# Side-chain edits at a nanobody interface with porcine AWN

A site made largely of β-strands poses a double chemical problem: a binder must find partners for exposed backbone groups while fitting around the side chains between them. The target here is the CUB domain of the carbohydrate-binding protein AWN from Sus scrofa, and the binder is a 117-residue nanobody (VHH). All structures and binding outcomes described here are computed, not measured.

Target sequence: CGGVLRDPPGKIFNSDGPQKDCVWTIKVKPHFHVVLAIPPLNLSCGKEYVELLDGPPGSEIIGKICGGISLVFRSSSNIATIKYLRTSGQRASPFHIYYYAD

Starting nanobody: EVQLVESGGGLVQPGRSLTLSCAASGFNFIRSSMGWYRQAPGKQRELVAAIYLTVTFYADSVKGRFTISRDNAKNSIYLQMNSLRPEDTALYYCAASELGGDIKNYWGQGTQVTVSS

The two are predicted to dock like this:
Amino acid sequence: CGGVLRDPPGKIFNSDGPQKDCVWTIKVKPHFHVVLAIPPLNLSCGKEYVELLDGPPGSEIIGKICGGISLVFRSSSNIATIKYLRTSGQRASPFHIYYYAD
Amino acid sequence: EVQLVESGGGLVQPGRSLTLSCAASGFNFIRSSMGWYRQAPGKQRELVAAIYLTVTFYADSVKGRFTISRDNAKNSIYLQMNSLRPEDTALYYCAASELGGDIKNYWGQGTQVTVSS
Repeated sequence: CGGVLRDPPGKIFNSDGPQKDCVWTIKVKPHFHVVLAIPPLNLSCGKEYVELLDGPPGSEIIGKICGGISLVFRSSSNIATIKYLRTSGQRASPFHIYYYAD
Repeated sequence: EVQLVESGGGLVQPGRSLTLSCAASGFNFIRSSMGWYRQAPGKQRELVAAIYLTVTFYADSVKGRFTISRDNAKNSIYLQMNSLRPEDTALYYCAASELGGDIKNYWGQGTQVTVSS
């Protein structure tokens, strides 16, 4: 799970596996921005989360998601990062997140 | 206090148009992903359209017929609904996802749109 993603449009898929934390960094061409379309995530709140960062890994977290409504986001630079985290023993909930260049 | 107040619903004939409005207050409108959702009787709520800054998204069923827009001076979003069909009949909700730390979600009360002859 995780990795550096180039060549939008595309999607991130999360599934159950051995890794507890997954990090996807989406990089688009300079002068373009990452657009994320996040459907309602049906995660186990308190036990698993998606963190949205406006930039590379290590950037400030601008959103922490476990459920809710669909969300559209546009990064301020050509990089955005999605982190999936879960507690020990928690099975990973499957989800998709779609990414585009703008 | 957070408020999302929808208006503009009503009864219209197929093929006609309506404009929905949503006035927002009590949260950071500019830092929010805003959207329109609808729920027909016995169905789950579904996304109709979303807007964040300059980017928009539409459900496949409404592409080419509906347009979402925003007015930052009025803290409002709008949904222009053209070529309405009976299957567009639903309770339409304005919703917001406010960014910054834990994402906070807010819902309006809904405005009814009925498309019938």

Numbering is sequential along each chain, not by an antibody scheme. In the starting model, CDR3 pairs its backbone with that of target I62 and K64, while CDR and framework side chains cover the target stretch from I69 to R74. Each variant is made from, and compared with, the baseline, meaning the best design up to that point.

## A96E

If the nanobody is edited by A96E, it is predicted to bind much less strongly. A96, at the base of CDR3, only grazes target I69, and the glutamate variant has no reliable bound model. A longer, charged side chain is probably hard to accommodate beside this nonpolar residue. The baseline keeps A96.

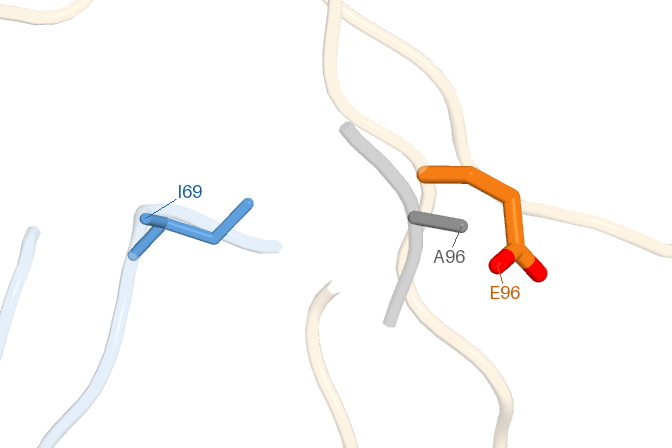
A96E near target I69, with the old side chain in gray, the new one in orange and the target in blue. In every panel, a dashed line is a polar contact in that particular model; the discussion ignores those that don't recur across predictions.

## S33I

With S33I, predicted binding deteriorates sharply against the baseline. S33 in CDR1 lies against target L71 and hydrogen-bonds to the backbone of target V72. The variant cannot be placed with confidence, but isoleucine has no hydroxyl for that bond and may also crowd the strand. The edit is dropped.

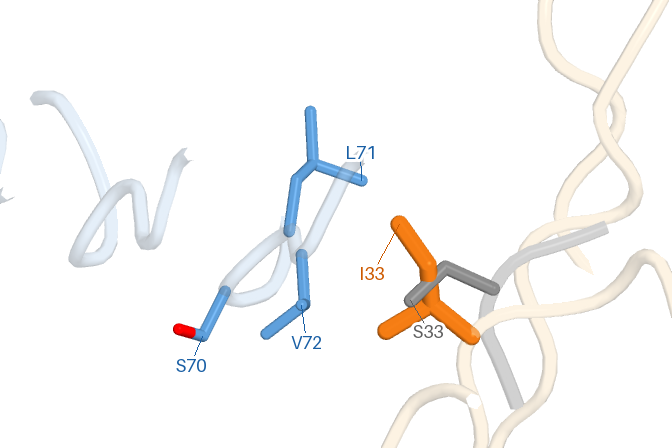
S33I with target S70, L71 and V72.

## S33D

The S33D variant's computed affinity decreases greatly, and its binding geometry is uncertain. Aspartate is polar, but unlike serine it normally cannot donate a hydrogen bond, and it would bring a charge next to target L71. Polarity alone seems insufficient to replace the bond to target V72, and S33 stays.

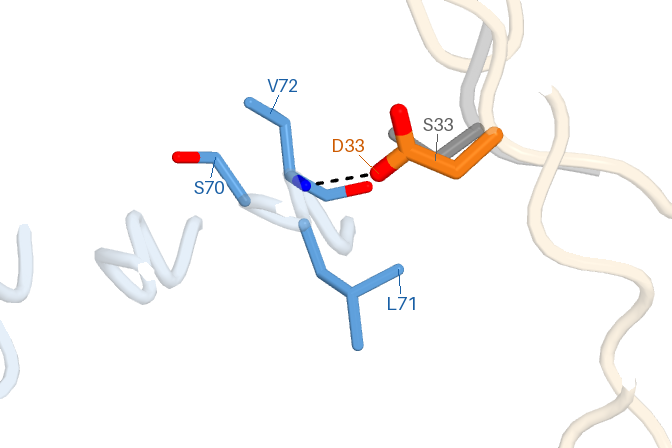
S33D with target S70, L71 and V72.

## S33A

S33A yields a binder expected to grip the target far less firmly, again without a dependable complex. Alanine removes the hydroxyl while adding neither bulk nor charge. The simplest explanation for all three substitutions is therefore loss of the serine's hydrogen bond to target V72. Serine is retained.

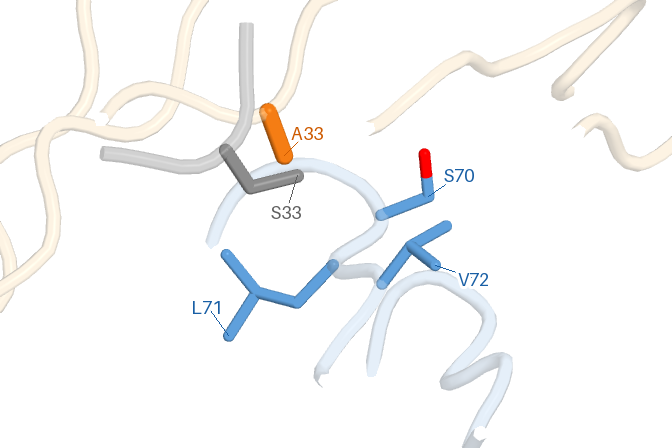
S33A with target S70, L71 and V72.

## S97W

Edited by S97W, the nanobody is predicted to bind much more weakly. S97 in CDR3 fits against target I69 and L71, whereas no trustworthy arrangement emerges for tryptophan. Although these neighbours are hydrophobic, the indole may be too large for the space beside them. The baseline is unchanged.

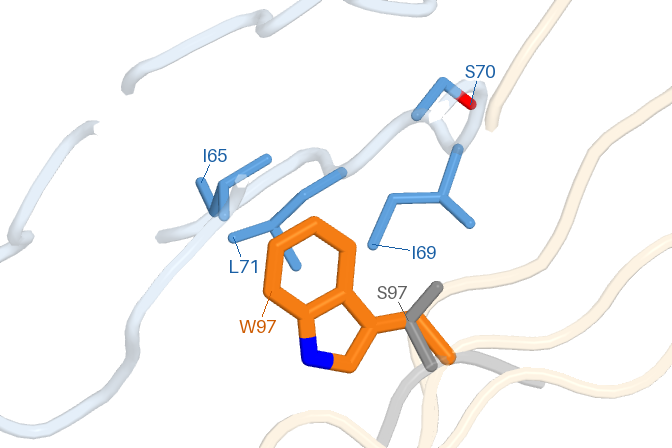
S97W with target I65, I69, S70 and L71.

## Y52V

With Y52V, modelled binding falls below the baseline. Y52 in CDR2 lies across target V72, F73 and R74. The valine variant's contacts cannot be assigned reliably, but a short, branched side chain is unlikely to span the same length of strand. The edit is not kept.

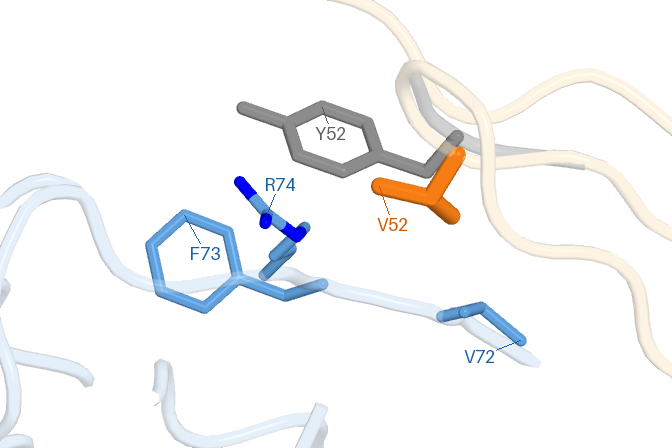
Y52V, superimposed on the baseline's pose, with target V72, F73 and R74.

## Y52Q

The Y52Q variant's predicted affinity decreases, and its placement is likewise unresolved. Glutamine offers more reach than valine and can form hydrogen bonds, yet it presumably lacks the broad face that tyrosine presents to target V72, F73 and R74. Y52 remains.

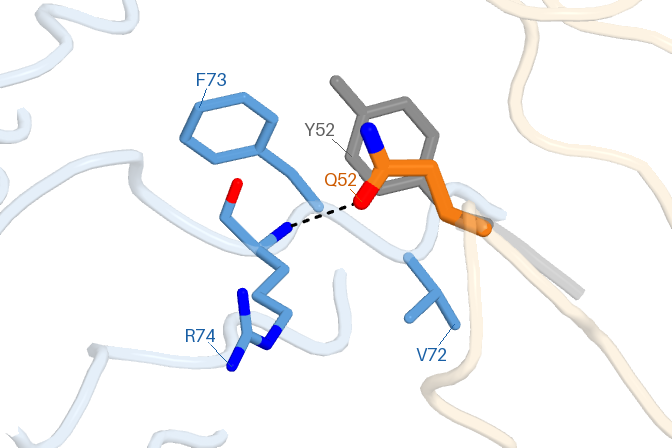
Y52Q with target V72, F73 and R74.

## S97F/N105S

S97F/N105S yields a binder predicted to hold the target about as firmly as the baseline. In CDR3, F97 keeps the contact with target I69 but gives up L71. N105 skims target G67, G68 and I69, while S105 skims only I69.

Elsewhere, binder S33 and Y37 lose their packing against target L71 and I69, respectively, and binder I103 loses its backbone bond to target K64. The phenyl ring may compensate by burying nonpolar surface, but the effects of the two edits cannot be separated. Neither is carried forward.

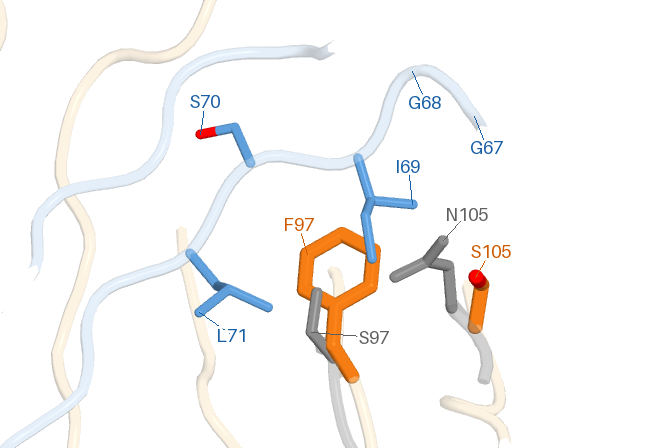
S97F/N105S with target G67, G68, I69, S70 and L71.

## D102W

If the nanobody is edited by D102W, it is predicted to bind much more strongly. Binder D102 in CDR3 makes only marginal contact with target K64. Tryptophan settles against target Y49, K64, I65 and C66, although binder S97 loses its packing with target I69.

The indole plausibly covers a patch that the small, charged aspartate leaves unused, since an aromatic ring suits both a tyrosine neighbour and the aliphatic stem of a lysine. This variant becomes the baseline.

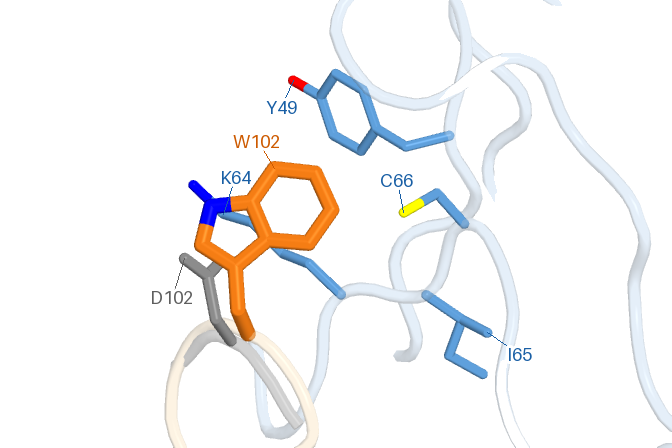
D102W with target Y49, K64, I65 and C66.

## S97E

With S97E, computed binding deteriorates steeply against the new baseline. S97 rests on target L71; glutamate contacts both I69 and L71 and adds a hydrogen bond to the I69 backbone. However, binder W102 loses its packing with target I65, as does binder I103 with target L71. The added bond probably cannot repay those losses and the cost of placing a carboxylate among hydrocarbons. S97 stays.

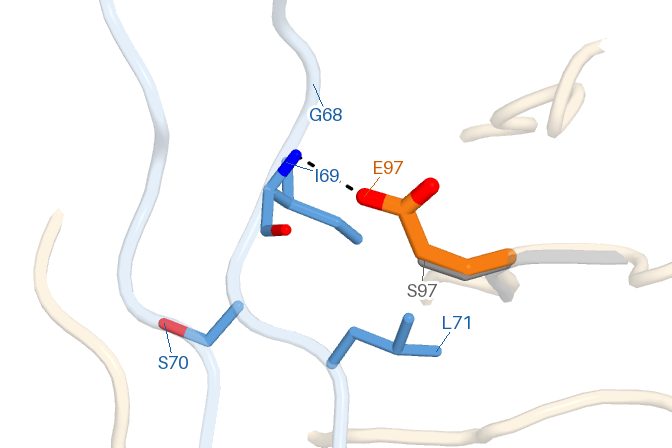
S97E with target G68, I69, S70 and L71.

## Y52K

The Y52K variant's predicted affinity drops a long way, and no bound geometry is well supported. Lysine removes the ring that covers target V72, F73 and R74, as valine and glutamine do, and its positive charge may also be repelled by R74. The edit is discarded.

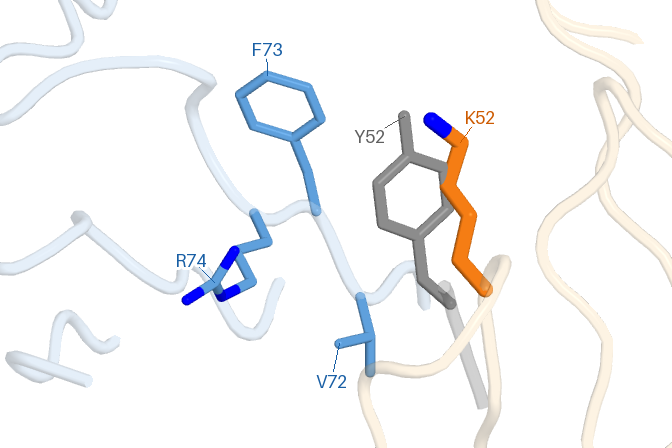
Y52K with target V72, F73 and R74.

## Y52W/W102V

Y52W/W102V yields a binder expected to grip far less firmly, with no reliable model of either new side chain's contacts. Valine is unlikely to cover target Y49, K64, I65 and C66 as W102 does, and tryptophan at binder position 52 may fit the V72–R74 strand poorly. Either edit, or both, could be responsible, and neither is kept.

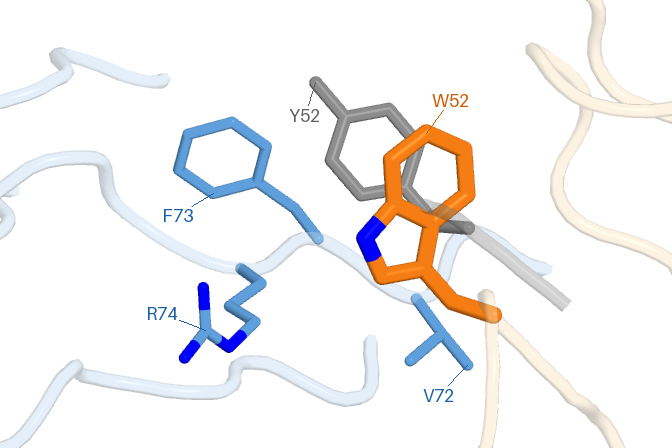
Y52W with target V72, F73 and R74.

## V55A

Edited by V55A, the nanobody is predicted to bind more strongly. In the baseline, V55 in CDR2 contacts target V35, V72 and R74, and alanine retains V35 and R74. Nearby, binder T54 gains a hydrogen bond to target R74 and binder A50 comes against target V72. The smaller side chain appears to let the rest of the loop seat better. V55A joins D102W in the baseline.

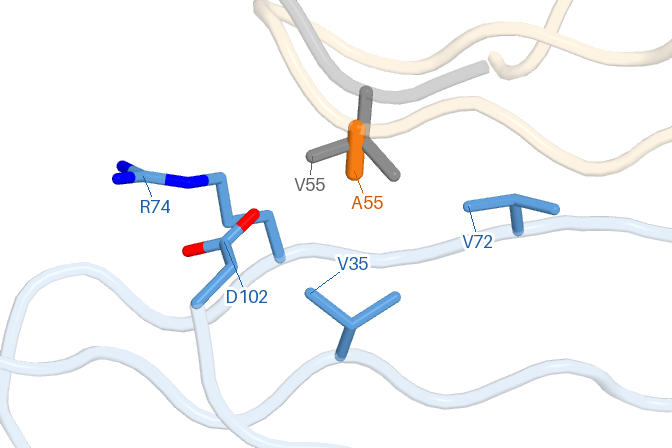
V55A with target V35, V72, R74 and D102.

## L99V

With L99V, modelled binding falls far below the baseline. L99 in CDR3 leans on target F73, whereas valine loses that contact and merely brushes target I62. Both side chains are hydrophobic, so the difference probably lies in reach and shape: valine is shorter and branches closer to the backbone. Leucine is retained.

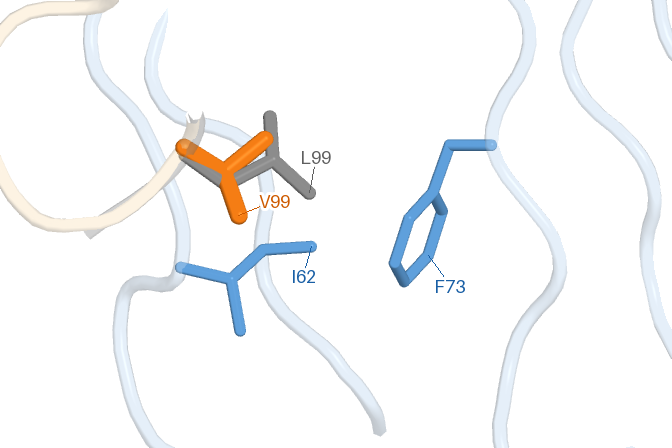
L99V with target I62 and F73.

## Y52F/A55L

The Y52F/A55L variant's computed affinity decreases greatly. F52 still covers target V72 and F73, and L55 meets target V35 and V72, but both positions lose their packing with R74. The bond from binder T54 to that arginine also disappears. Binder S97 and I103 lose their packing with target L71, while binder L99 gains it and binder F57 reaches target Y100.

Disengagement from R74 is a plausible cause, though it cannot be assigned to the missing hydroxyl or the larger leucine alone. The baseline stands.

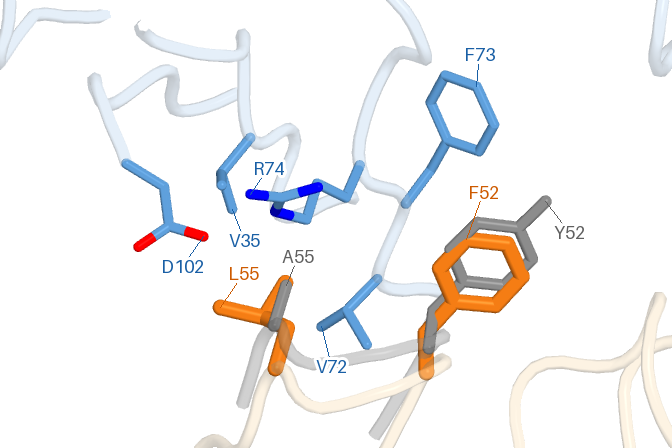
Y52F/A55L with target V35, V72, F73, R74 and D102.

## L53T/F57N

L53T/F57N yields a binder predicted to grip more firmly than the baseline. Both edits lie in CDR2. Position 53 only grazes target R74, whether as leucine or threonine, and the packing of F57 against target A37 and V72 fades to a light touch with asparagine. These contacts do not explain the gain, and neither edit is tested alone. Both enter the baseline.

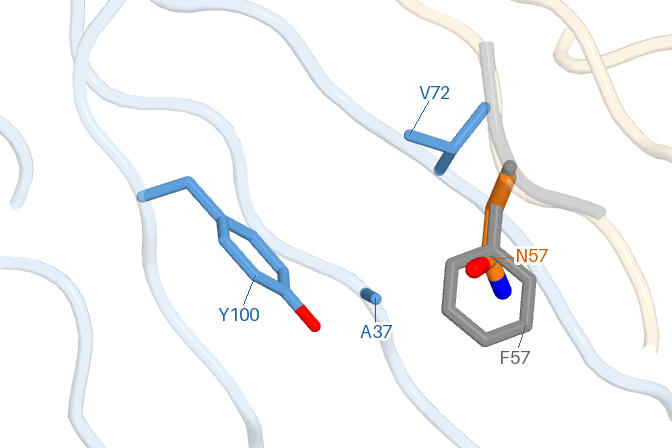
F57N with target A37, V72 and Y100.

## N105L

If the nanobody is edited by N105L, it is expected to bind about as strongly as before. In this baseline, N105 in CDR3 already sits against target I69. Leucine does the same, while binder I103 loses its packing with target G63. Added hydrophobicity seems to offer little here, and the edit is not adopted.

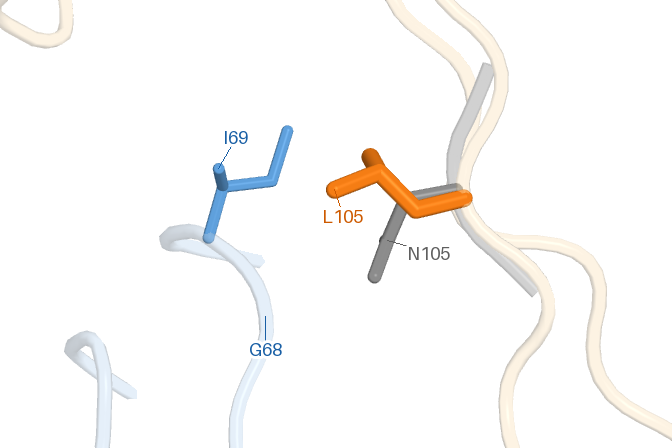
N105L with target G68 and I69.

## L53T/V55A/F57N/D102W

The best design overall carries L53T/V55A/F57N/D102W and is predicted to bind far more strongly than the starting nanobody.

Final nanobody: EVQLVESGGGLVQPGRSLTLSCAASGFNFIRSSMGWYRQAPGKQRELVAAIYTTATNYADSVKGRFTISRDNAKNSIYLQMNSLRPEDTALYYCAASELGGWIKNYWGQGTQVTVSS

Its interface is modelled with confidence. It retains the CDR3 backbone pairing and includes a salt bridge between R31 in CDR1 and target E60.

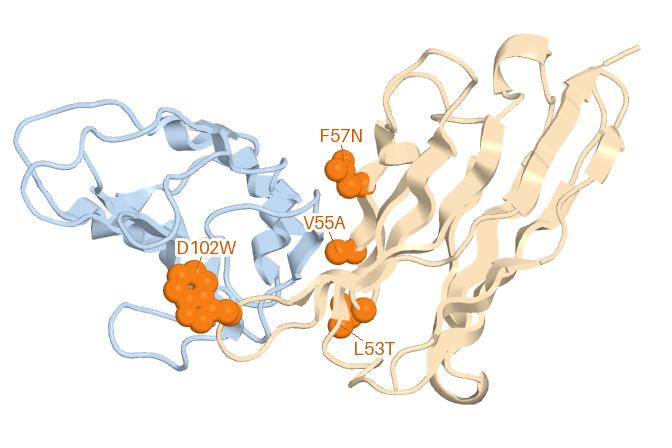
The whole final complex, with the target in pale blue, the binder in pale orange and the side chains that differ from the start as orange spheres.

## What this target wants from a binder

The predictions favor a binder that hydrogen-bonds to the target's backbone and covers the neighbouring nonpolar surface closely. Binder G100, G101 and I103 pair with the backbone of target I62 and K64, while framework Y37, L47 and W107 surround target I69 and S70, although no variant tests these positions directly.

Among the edited positions, the predictions favor serine at 33 for its bond to target V72, tyrosine at 52 along target V72–R74, leucine at 99 against target F73, and tryptophan at 102 over target Y49 and K64–C66. Small, uncharged residues suit binder positions 55, 96 and 97, although F97 is tolerated together with S105. Polar T53 and N57 are favored as a pair, and position 105 appears permissive.

The predictions disfavor acidic side chains at binder positions 33, 96 and 97, tryptophan at 97, a shorter side chain at 99, and removal of the S33 hydroxyl or the Y52 ring. They also suggest that a new contact is worth little if it comes at the expense of the packing around target L71 and R74.